Researcher: What are we working with? The target is a TNT domain-containing protein from Enterobacterales, and the binder is a 74-residue minibinder.

Modeller: These are the two starting sequences.
Target: MLEQFMGEGAWPPNRGFVKATRTTLQPGTLVDRYGGWIDEKGFYDSGTFISPVGSSFEGRALQSSTLDKPYSIYEVLKPLPVDTGPAIPWFGQPGYGTQHETFLKNDKLIEKGYLRKV
Starting binder: QKLSELSPDEFKEVVKHNDDAFDAVAIVLFTSDEFNKLFGIPSARQMGDAIEKLLDSKRFDEFYEIAQKELKAQ

Co-folded model of the target and the binder:
Amino acid sequence: MLEQFMGEGAWPPNRGFVKATRTTLQPGTLVDRYGGWIDEKGFYDSGTFISPVGSSFEGRALQSSTLDKPYSIYEVLKPLPVDTGPAIPWFGQPGYGTQHETFLKNDKLIEKGYLRKV
Amino acid sequence: QKLSELSPDEFKEVVKHNDDAFDAVAIVLFTSDEFNKLFGIPSARQMGDAIEKLLDSKRFDEFYEIAQKELKAQ
């Protein structure tokens, strides 16, 4: 029988959502993320997923190595369109924490004034 | 001049060439039940591409009318 290497390295279906619904995050909303990188020029974040600030890591259904990436808190400054919903259990994590998928990359959202890094 | 006061041709030109105008339209349409029912855009990430296509489509007038309705409602 042919074995496929689709375990912990394979990505979840449906962009990781159990079910996605459309919403708009309002100004003043705090979100956080494990992601991005830091070099001699500063901090960068090309990701599109954020969570309500303080969400458990295990609920985000991310690879455990993601804990080693920069942790950032962002404040929403303008109405921000997102898909939102529970994360599919994946990477051996229980999931079901709320995830938001942004309509632009986080660096672009900062540039356009939708987000600021706290 | 407000986006809600532009004629169809003016609206198309402004939205195609002004990022803030483009974003304002995407924002009001993203959660519009009428827009989503008629055009069926699957995700936040795909909204921008969908709007670009609609600006030059045979369905532009339909899109323009819904966008105008939503812009005037905010």

Researcher: Which part of the target does the binder cover?

Modeller: A mixed patch. Target strands supply R22, T23, T24, P81, V82, D83, E101 and T102, loops add T48, F103, L104 and Y114 among others, and K112 sits on a helix. So there are greasy surfaces (P81, V82, F103), two prominent positive charges (R22, K112) and two acids (D83, E101). The binder meets it mainly with helix 2, helix 4 and the loop between helices 3 and 4. All of this is computed: the structures, and every gain or loss in binding, are model output and not laboratory results.

Researcher: Start with that loop. I41 faces the target's R22. Does the I41→E mutant outperform the parent sequence at binding?

Modeller: Yes, by a wide margin in the predictions, so E41 joins the parent sequence. The backbone of residue 41 hydrogen-bonds to target R22 before and after the swap. What changes is the side chain, from greasy to acidic, and a negative charge near an arginine is a plausible reason for the gain. Nearby, binder P42 also picks up a backbone hydrogen bond to R22, and binder D23 now packs against F103.

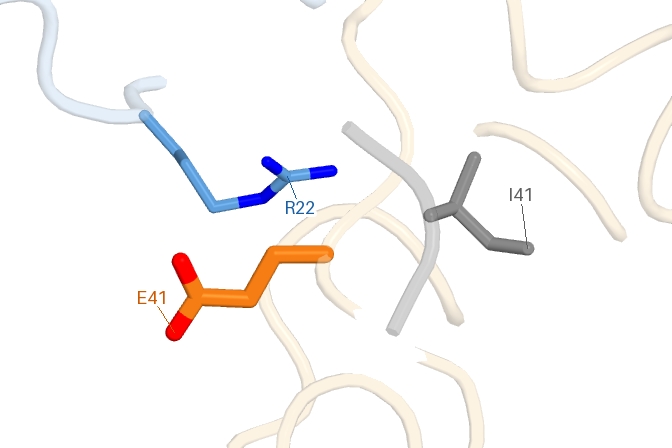
Close-up of the I41→E swap beside target R22, with the old side chain gray, the new one orange and the target blue. In every panel, a dashed line is a polar contact in that particular model; some don't hold up in repeat predictions, and the text doesn't count them.

Researcher: D23 is on helix 2, near the target's K112. How does the D23→A mutant compare with the parent sequence in its affinity for the target?

Modeller: It is predicted to fall far short, and D23 stays. In the parent sequence D23 forms a salt bridge with K112 and touches F103. Alanine has no charge to offer the lysine, which probably accounts for much of the loss. The model no longer settles on a clear binding arrangement, so the new contacts can't be read.

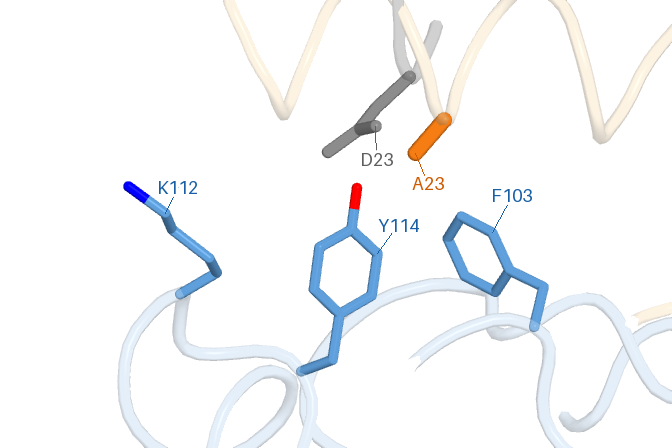
Close-up of the D23→A swap with target F103, K112 and Y114.

Researcher: One turn along helix 2, I27 rests on the target's P81 and Y114. Is the I27→L mutant worth pursuing for binding?

Modeller: No, it is expected to bind far worse, so I27 remains. The surprise is how small the swap is: leucine has the same atoms as isoleucine, just branched differently. Perhaps the pocket by P81 and Y114 is particular about shape, but that is a guess, because the model gives no reliable placement for L27 and the contacts can't settle it.

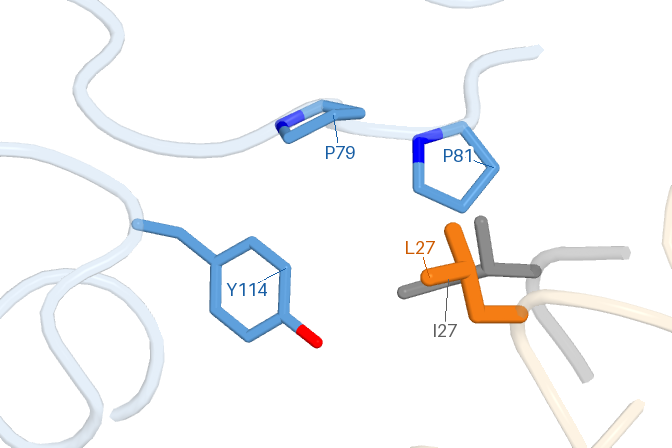
Close-up of the I27→L swap with target P79, P81 and Y114.

Researcher: Now helix 4. Say we engineer A44→V into the binder. Gain, loss, or no real change in binding?

Modeller: A gain, by prediction, and a clear one, so V44 is carried forward. A44 touches V82 and F103, and its backbone hydrogen-bonds to D83. V44 keeps that hydrogen bond and reaches more of the target, adding packing on P81, D83, E101 and T102. The likely reason is size: a slightly larger greasy side chain covers more of a largely greasy surface.

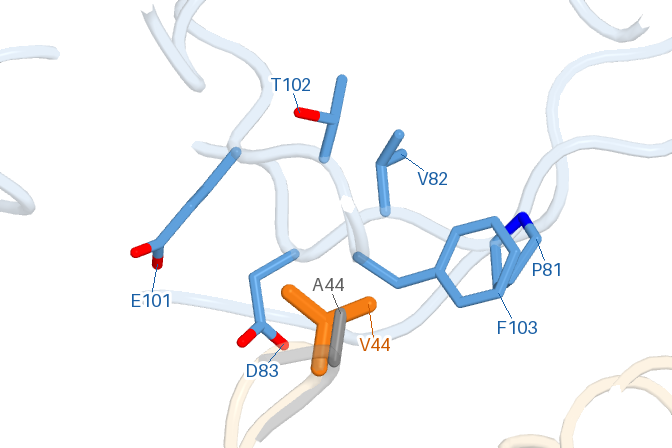
Close-up of the A44→V swap with target P81, V82, D83, E101, T102 and F103.

Researcher: Next, two swaps together: L6→M, in a loop near the start of the chain, and A26→V, on helix 2. Does the double mutant outperform the parent sequence?

Modeller: Yes, it is predicted to do far better, and both swaps enter the parent sequence. Residue 6 has no lasting contact with the target as either leucine or methionine. Residue 26 has none as alanine, but as valine it packs on target F103, and F30 next door now also touches D83. The new greasy contact at V26 is the visible candidate for the gain. Still, the swaps arrive together, so M6 can't be ruled out as a contributor.

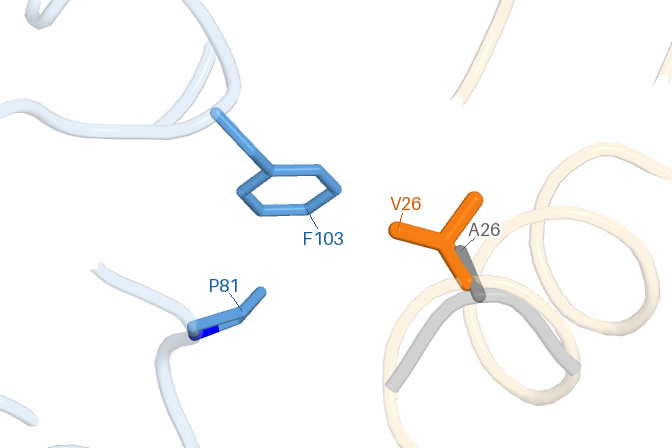
Close-up of the A26→V swap with target P81 and F103.

Researcher: F30 sits at the end of helix 2, against R22, P81, V82 and D83. How does the F30→R mutant compare with the parent sequence in affinity?

Modeller: It falls far short in the predictions, and F30 stays. Phenylalanine packs on all four of those target residues, while its backbone hydrogen-bonds to R22. Arginine gives up the aromatic ring and puts a positive charge close to the target's own R22, where like charges should repel. The modelled complex loses its definition, so there are no trustworthy new contacts to compare.

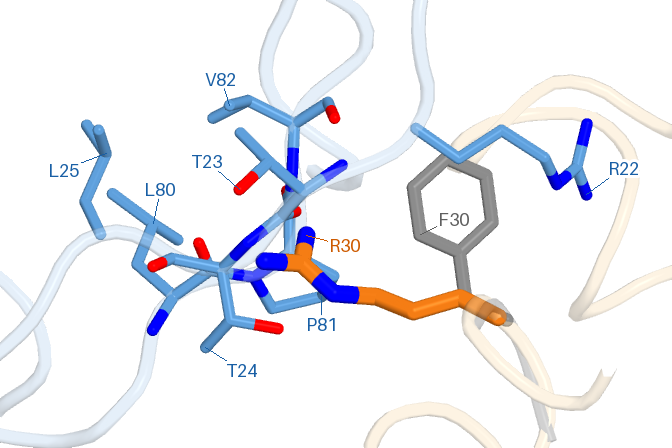
Close-up of the F30→R swap, laid onto the earlier design's pose, with target R22, T23, T24, L25, L80, P81 and V82.

Researcher: What about a gentler change there, F30→Y, paired with E41→S in the loop? Is that mutant worth pursuing for binding?

Modeller: No, it is predicted to bind worse, and neither swap is kept. Y30 still packs on R22, P81 and V82, and it trades its packing on D83 for a hydrogen bond to that residue. S41 retains the backbone hydrogen bond to R22 but loses the acid's charge. Most contacts survive, so they don't explain the drop, and the pair can't show which swap is responsible.

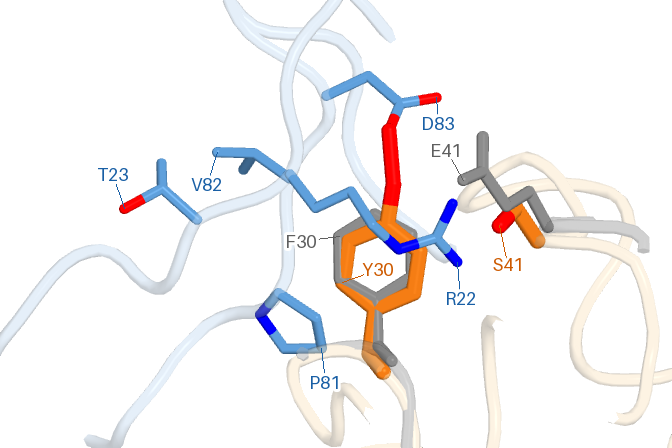
Close-up of the F30→Y and E41→S swaps with target R22, T23, P81, V82 and D83.

Researcher: Then separate them. Say we engineer F30→Y alone. Gain, loss, or no real change?

Modeller: A loss, and a large one by prediction, so F30 stays. The tyrosine makes the same contacts as in the pair, including the hydrogen bond to D83. Elsewhere, binder D23 loses its hydrogen bond to target Y114. One inference is that the added hydroxyl is poorly suited to a spot where a plain ring does well, and that the new hydrogen bond doesn't repay the cost. This also shows that F30→Y is harmful without any help from S41.

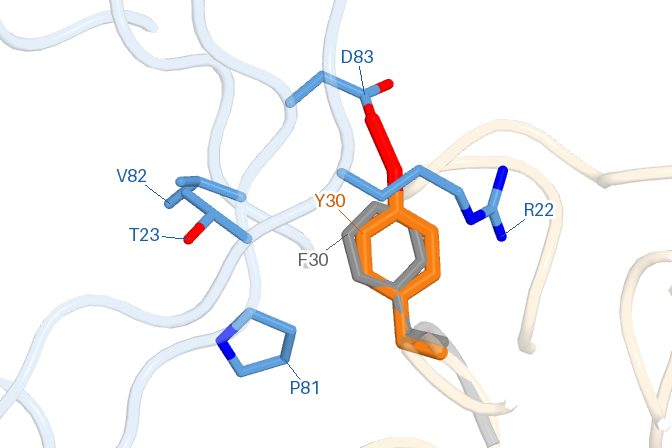
Close-up of the F30→Y swap with target R22, T23, P81, V82 and D83.

Researcher: If a polar group is unwelcome, try a greasy side chain with no ring. Does the F30→L mutant outperform the parent sequence?

Modeller: No, the model has it underperforming, and F30 is retained. L30 keeps the backbone hydrogen bond to R22 and the contact with P81, and it gains F103, but it no longer packs on R22, V82 or D83. Around it, D20 gains a salt bridge with K112, while D23 loses its contacts with F103 and Y114, and T31 leaves T23. The simplest reading is that leucine, lacking the flat aromatic ring, can't cover the same surface.

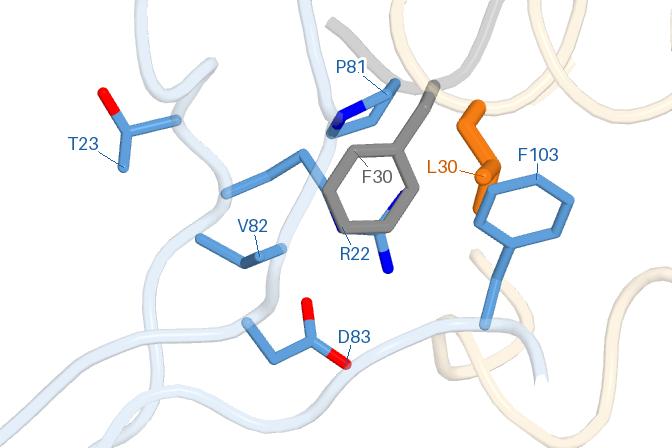
Close-up of the F30→L swap with target R22, T23, P81, V82, D83 and F103.

Researcher: Another flexible option is F30→M, here joined by N36→I on helix 3, where N36 hydrogen-bonds to the target's R22. How does that double mutant compare in affinity?

Modeller: It is expected to fall far short of the parent sequence, which keeps F30 and N36. M30 holds P81 and touches F103, but like leucine it gives up its packing on R22, V82 and D83. I36 has no lasting contact with the target at all. An isoleucine side chain can't hydrogen-bond to an arginine, so losing N36 probably hurts, though the two effects can't be separated here.

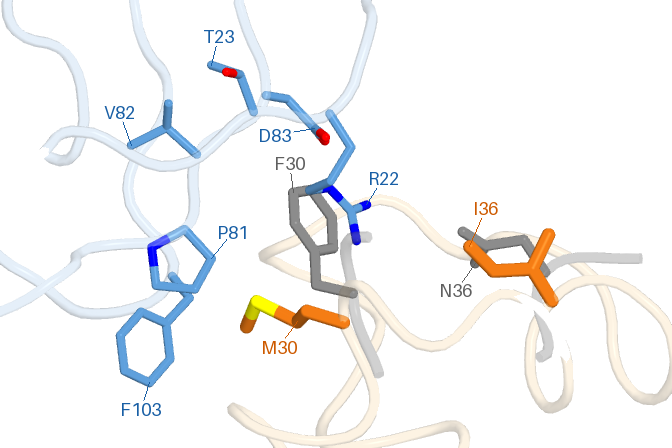
Close-up of the F30→M and N36→I swaps with target R22, T23, P81, V82, D83 and F103.

Researcher: Back to D23, which now touches F103, K112 and Y114. Is the D23→L mutant worth pursuing for binding?

Modeller: No, it is predicted to bind far worse, and D23 stays. L23 packs well enough, on F103, L104 and K112, and binder R45 even gains a salt bridge with E101. But the salt bridge to K112 and the hydrogen bond to Y114 are gone, as are the hydrogen bonds that F30 and N36 make to R22. It seems that greasy contact can't stand in for the acid opposite K112.

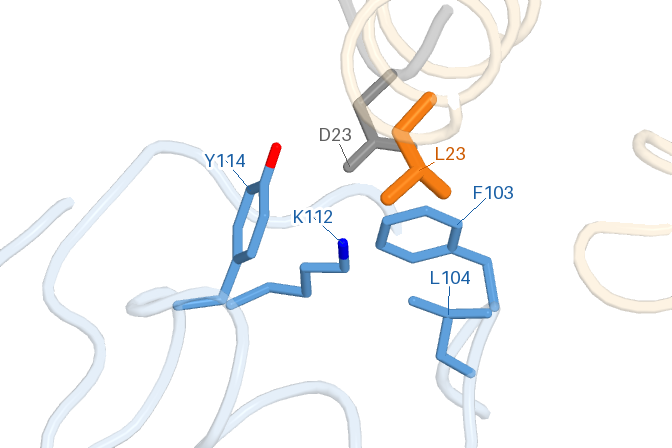
Close-up of the D23→L swap with target F103, L104, K112 and Y114.

Researcher: Say we engineer P42→E, next to E41 in the loop, together with M47→L on helix 4. Gain, loss, or no real change?

Modeller: A large loss, according to the model, and neither swap is adopted. In the parent sequence P42 gives R22 a backbone hydrogen bond, and M47 makes only slight contact with the same arginine. The variant has no dependable pose, so its contacts offer no explanation, and the pair leaves the blame unassigned.

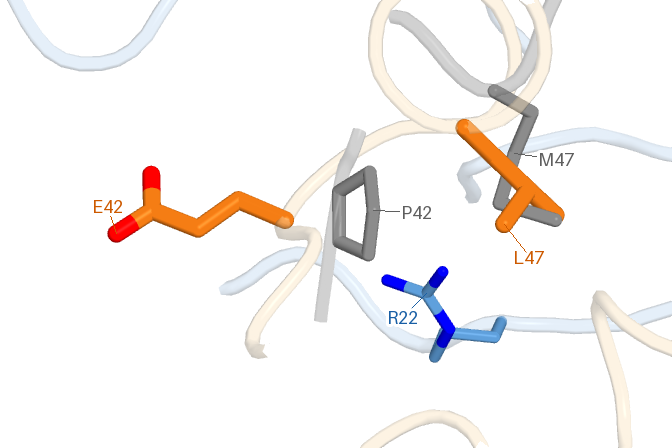
Close-up of the P42→E and M47→L swaps, laid onto the earlier design's pose, with target R22.

Researcher: R45, on helix 4, lies along T48, E101 and F103. Does the R45→V mutant outperform the parent sequence?

Modeller: No, it is predicted to underperform, so R45 stays. V45 still packs on E101 but no longer reaches T48 or F103, and D23 loses its hydrogen bond to Y114. Valine is shorter and uncharged, so it likely gives up both reach and a favorable charge near the acidic E101.

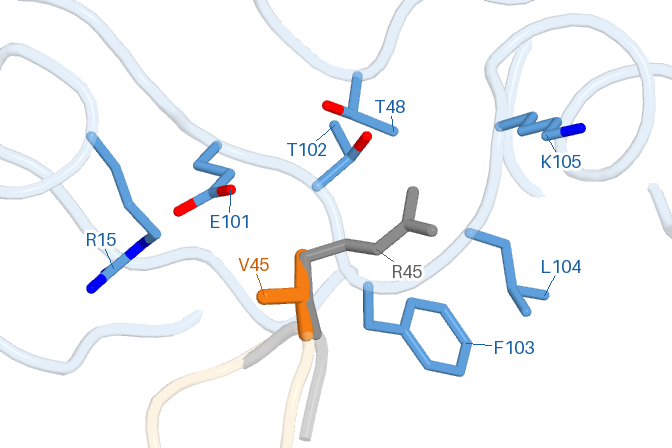
Close-up of the R45→V swap with target R15, T48, E101, T102, F103, L104 and K105.

Researcher: Let me isolate the loop swap from earlier. How does P42→E on its own compare with the parent sequence in affinity?

Modeller: It falls far short by prediction, and P42 remains. So P42→E is damaging even with M47 intact. An acid helps next door at residue 41, yet facing R22 isn't enough to make one welcome here. Proline stiffens a chain, and losing that may disturb the loop, but with no clear pose for the variant this remains a guess.

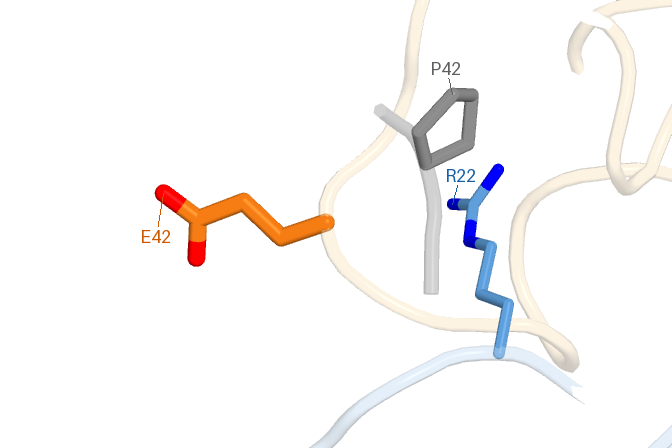
Close-up of the P42→E swap with target R22.

Researcher: Now E41→P in the loop with V44→Y on helix 4. Is that mutant worth pursuing for binding?

Modeller: No, it is expected to bind far worse, and E41 and V44 both stay. E41 brings a negative charge near R22, and V44 nestles among six target residues from P81 to F103. Proline removes the charge, and tyrosine is much bulkier than valine, so crowding is a reasonable suspicion. The model finds no convincing arrangement, and the two swaps can't be told apart.

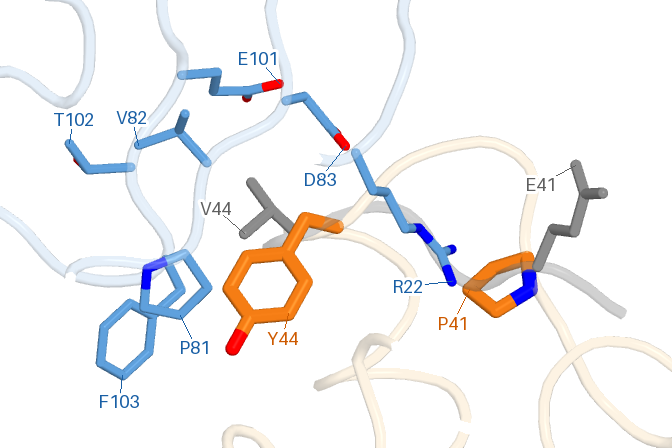
Close-up of the V44→Y and E41→P swaps with target R22, P81, V82, D83, E101, T102 and F103.

Researcher: Say we engineer milder versions, E41→Q with P42→V. Gain, loss, or no real change in binding?

Modeller: A loss in the predictions, and the parent sequence is unchanged. Q41 packs on R22 but gives up its backbone hydrogen bond, while V42 keeps its own. Farther off, N36 loses its hydrogen bond to R22, F30 its contact with D83, and V44 its contact with T102. Glutamine is close to glutamate in size but neutral, which fits the idea that the charge matters, though V42 may share the blame.

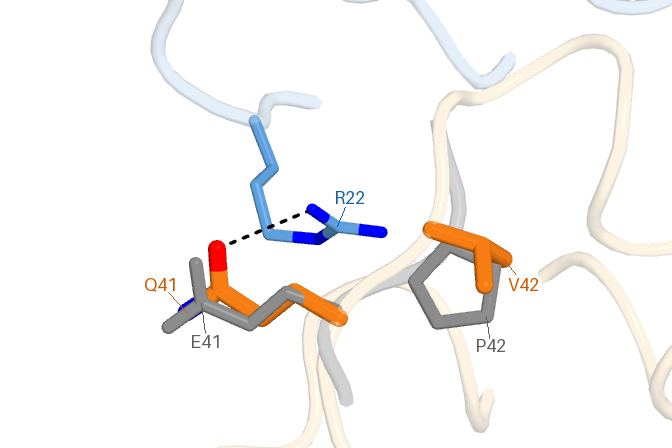
Close-up of the E41→Q and P42→V swaps with target R22.

Researcher: D19, at the start of helix 2, pairs with the target's K112. Does a D19→N, F30→Y double mutant outperform the parent sequence?

Modeller: No, it is predicted to underperform, and D19 and F30 both stay. N19 is neutral, so the salt bridge becomes only a light touch on K112. Y30 again hydrogen-bonds to D83, but it loses its packing on V82 and D83. F30→Y is harmful alone, so this pair doesn't show how much D19→N costs.

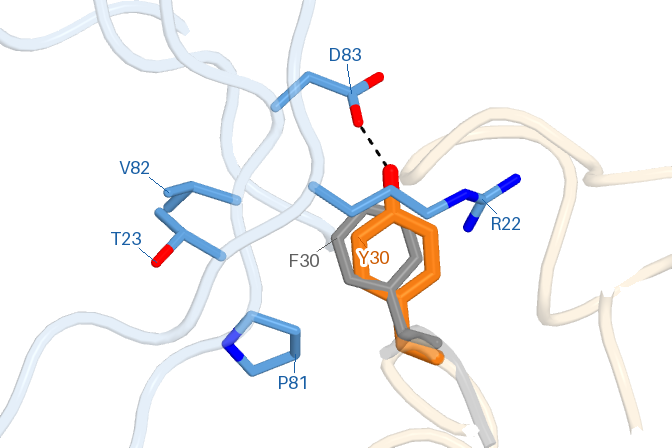
Close-up of the F30→Y swap with target R22, T23, P81, V82 and D83.

Researcher: Where does that leave the design?

Modeller: The best design overall carries four swaps from the start: L6→M, A26→V, I41→E and A44→V. Its predicted binding is far stronger than the starting binder's, and its modelled interface is well defined.
Final binder: QKLSEMSPDEFKEVVKHNDDAFDAVVIVLFTSDEFNKLFGEPSVRQMGDAIEKLLDSKRFDEFYEIAQKELKAQ

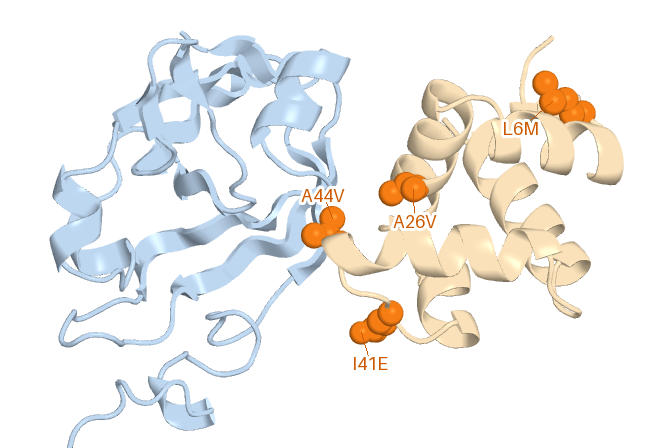
The whole final complex, with the target pale blue, the binder pale orange and the side chains that differ from the start shown as orange spheres.

Researcher: So what does this target want from a binder?

Modeller: The predictions favor acids opposite K112. D23 is the clearest case, since both alanine and leucine cost a great deal there. D19 makes a similar salt bridge, but it was tested only alongside F30→Y. Near R22, they favor glutamate at 41 over the original isoleucine; serine, glutamine and proline came only in losing pairs, so the case for the charge is good but not closed. That preference doesn't extend to 42, where proline should stay and glutamate is best avoided. N36 also looks worth keeping for its hydrogen bond to R22, though its only swap came with another.

Over P81, V82 and F103, the target favors greasy side chains of the right shape. Position 30 wants phenylalanine: tyrosine, leucine and arginine each lose on their own. Position 27 wants isoleucine, and even leucine is poorly tolerated. Valine beats alanine at 44, while tyrosine there is doubtful. Valine at 26 looks helpful, with the credit still shared with M6. Beside E101, a long, positive arginine at 45 is preferred to valine. Above all, avoid trading a charge that faces its opposite for extra grease, and don't assume a new hydrogen bond will make up for a poorer fit.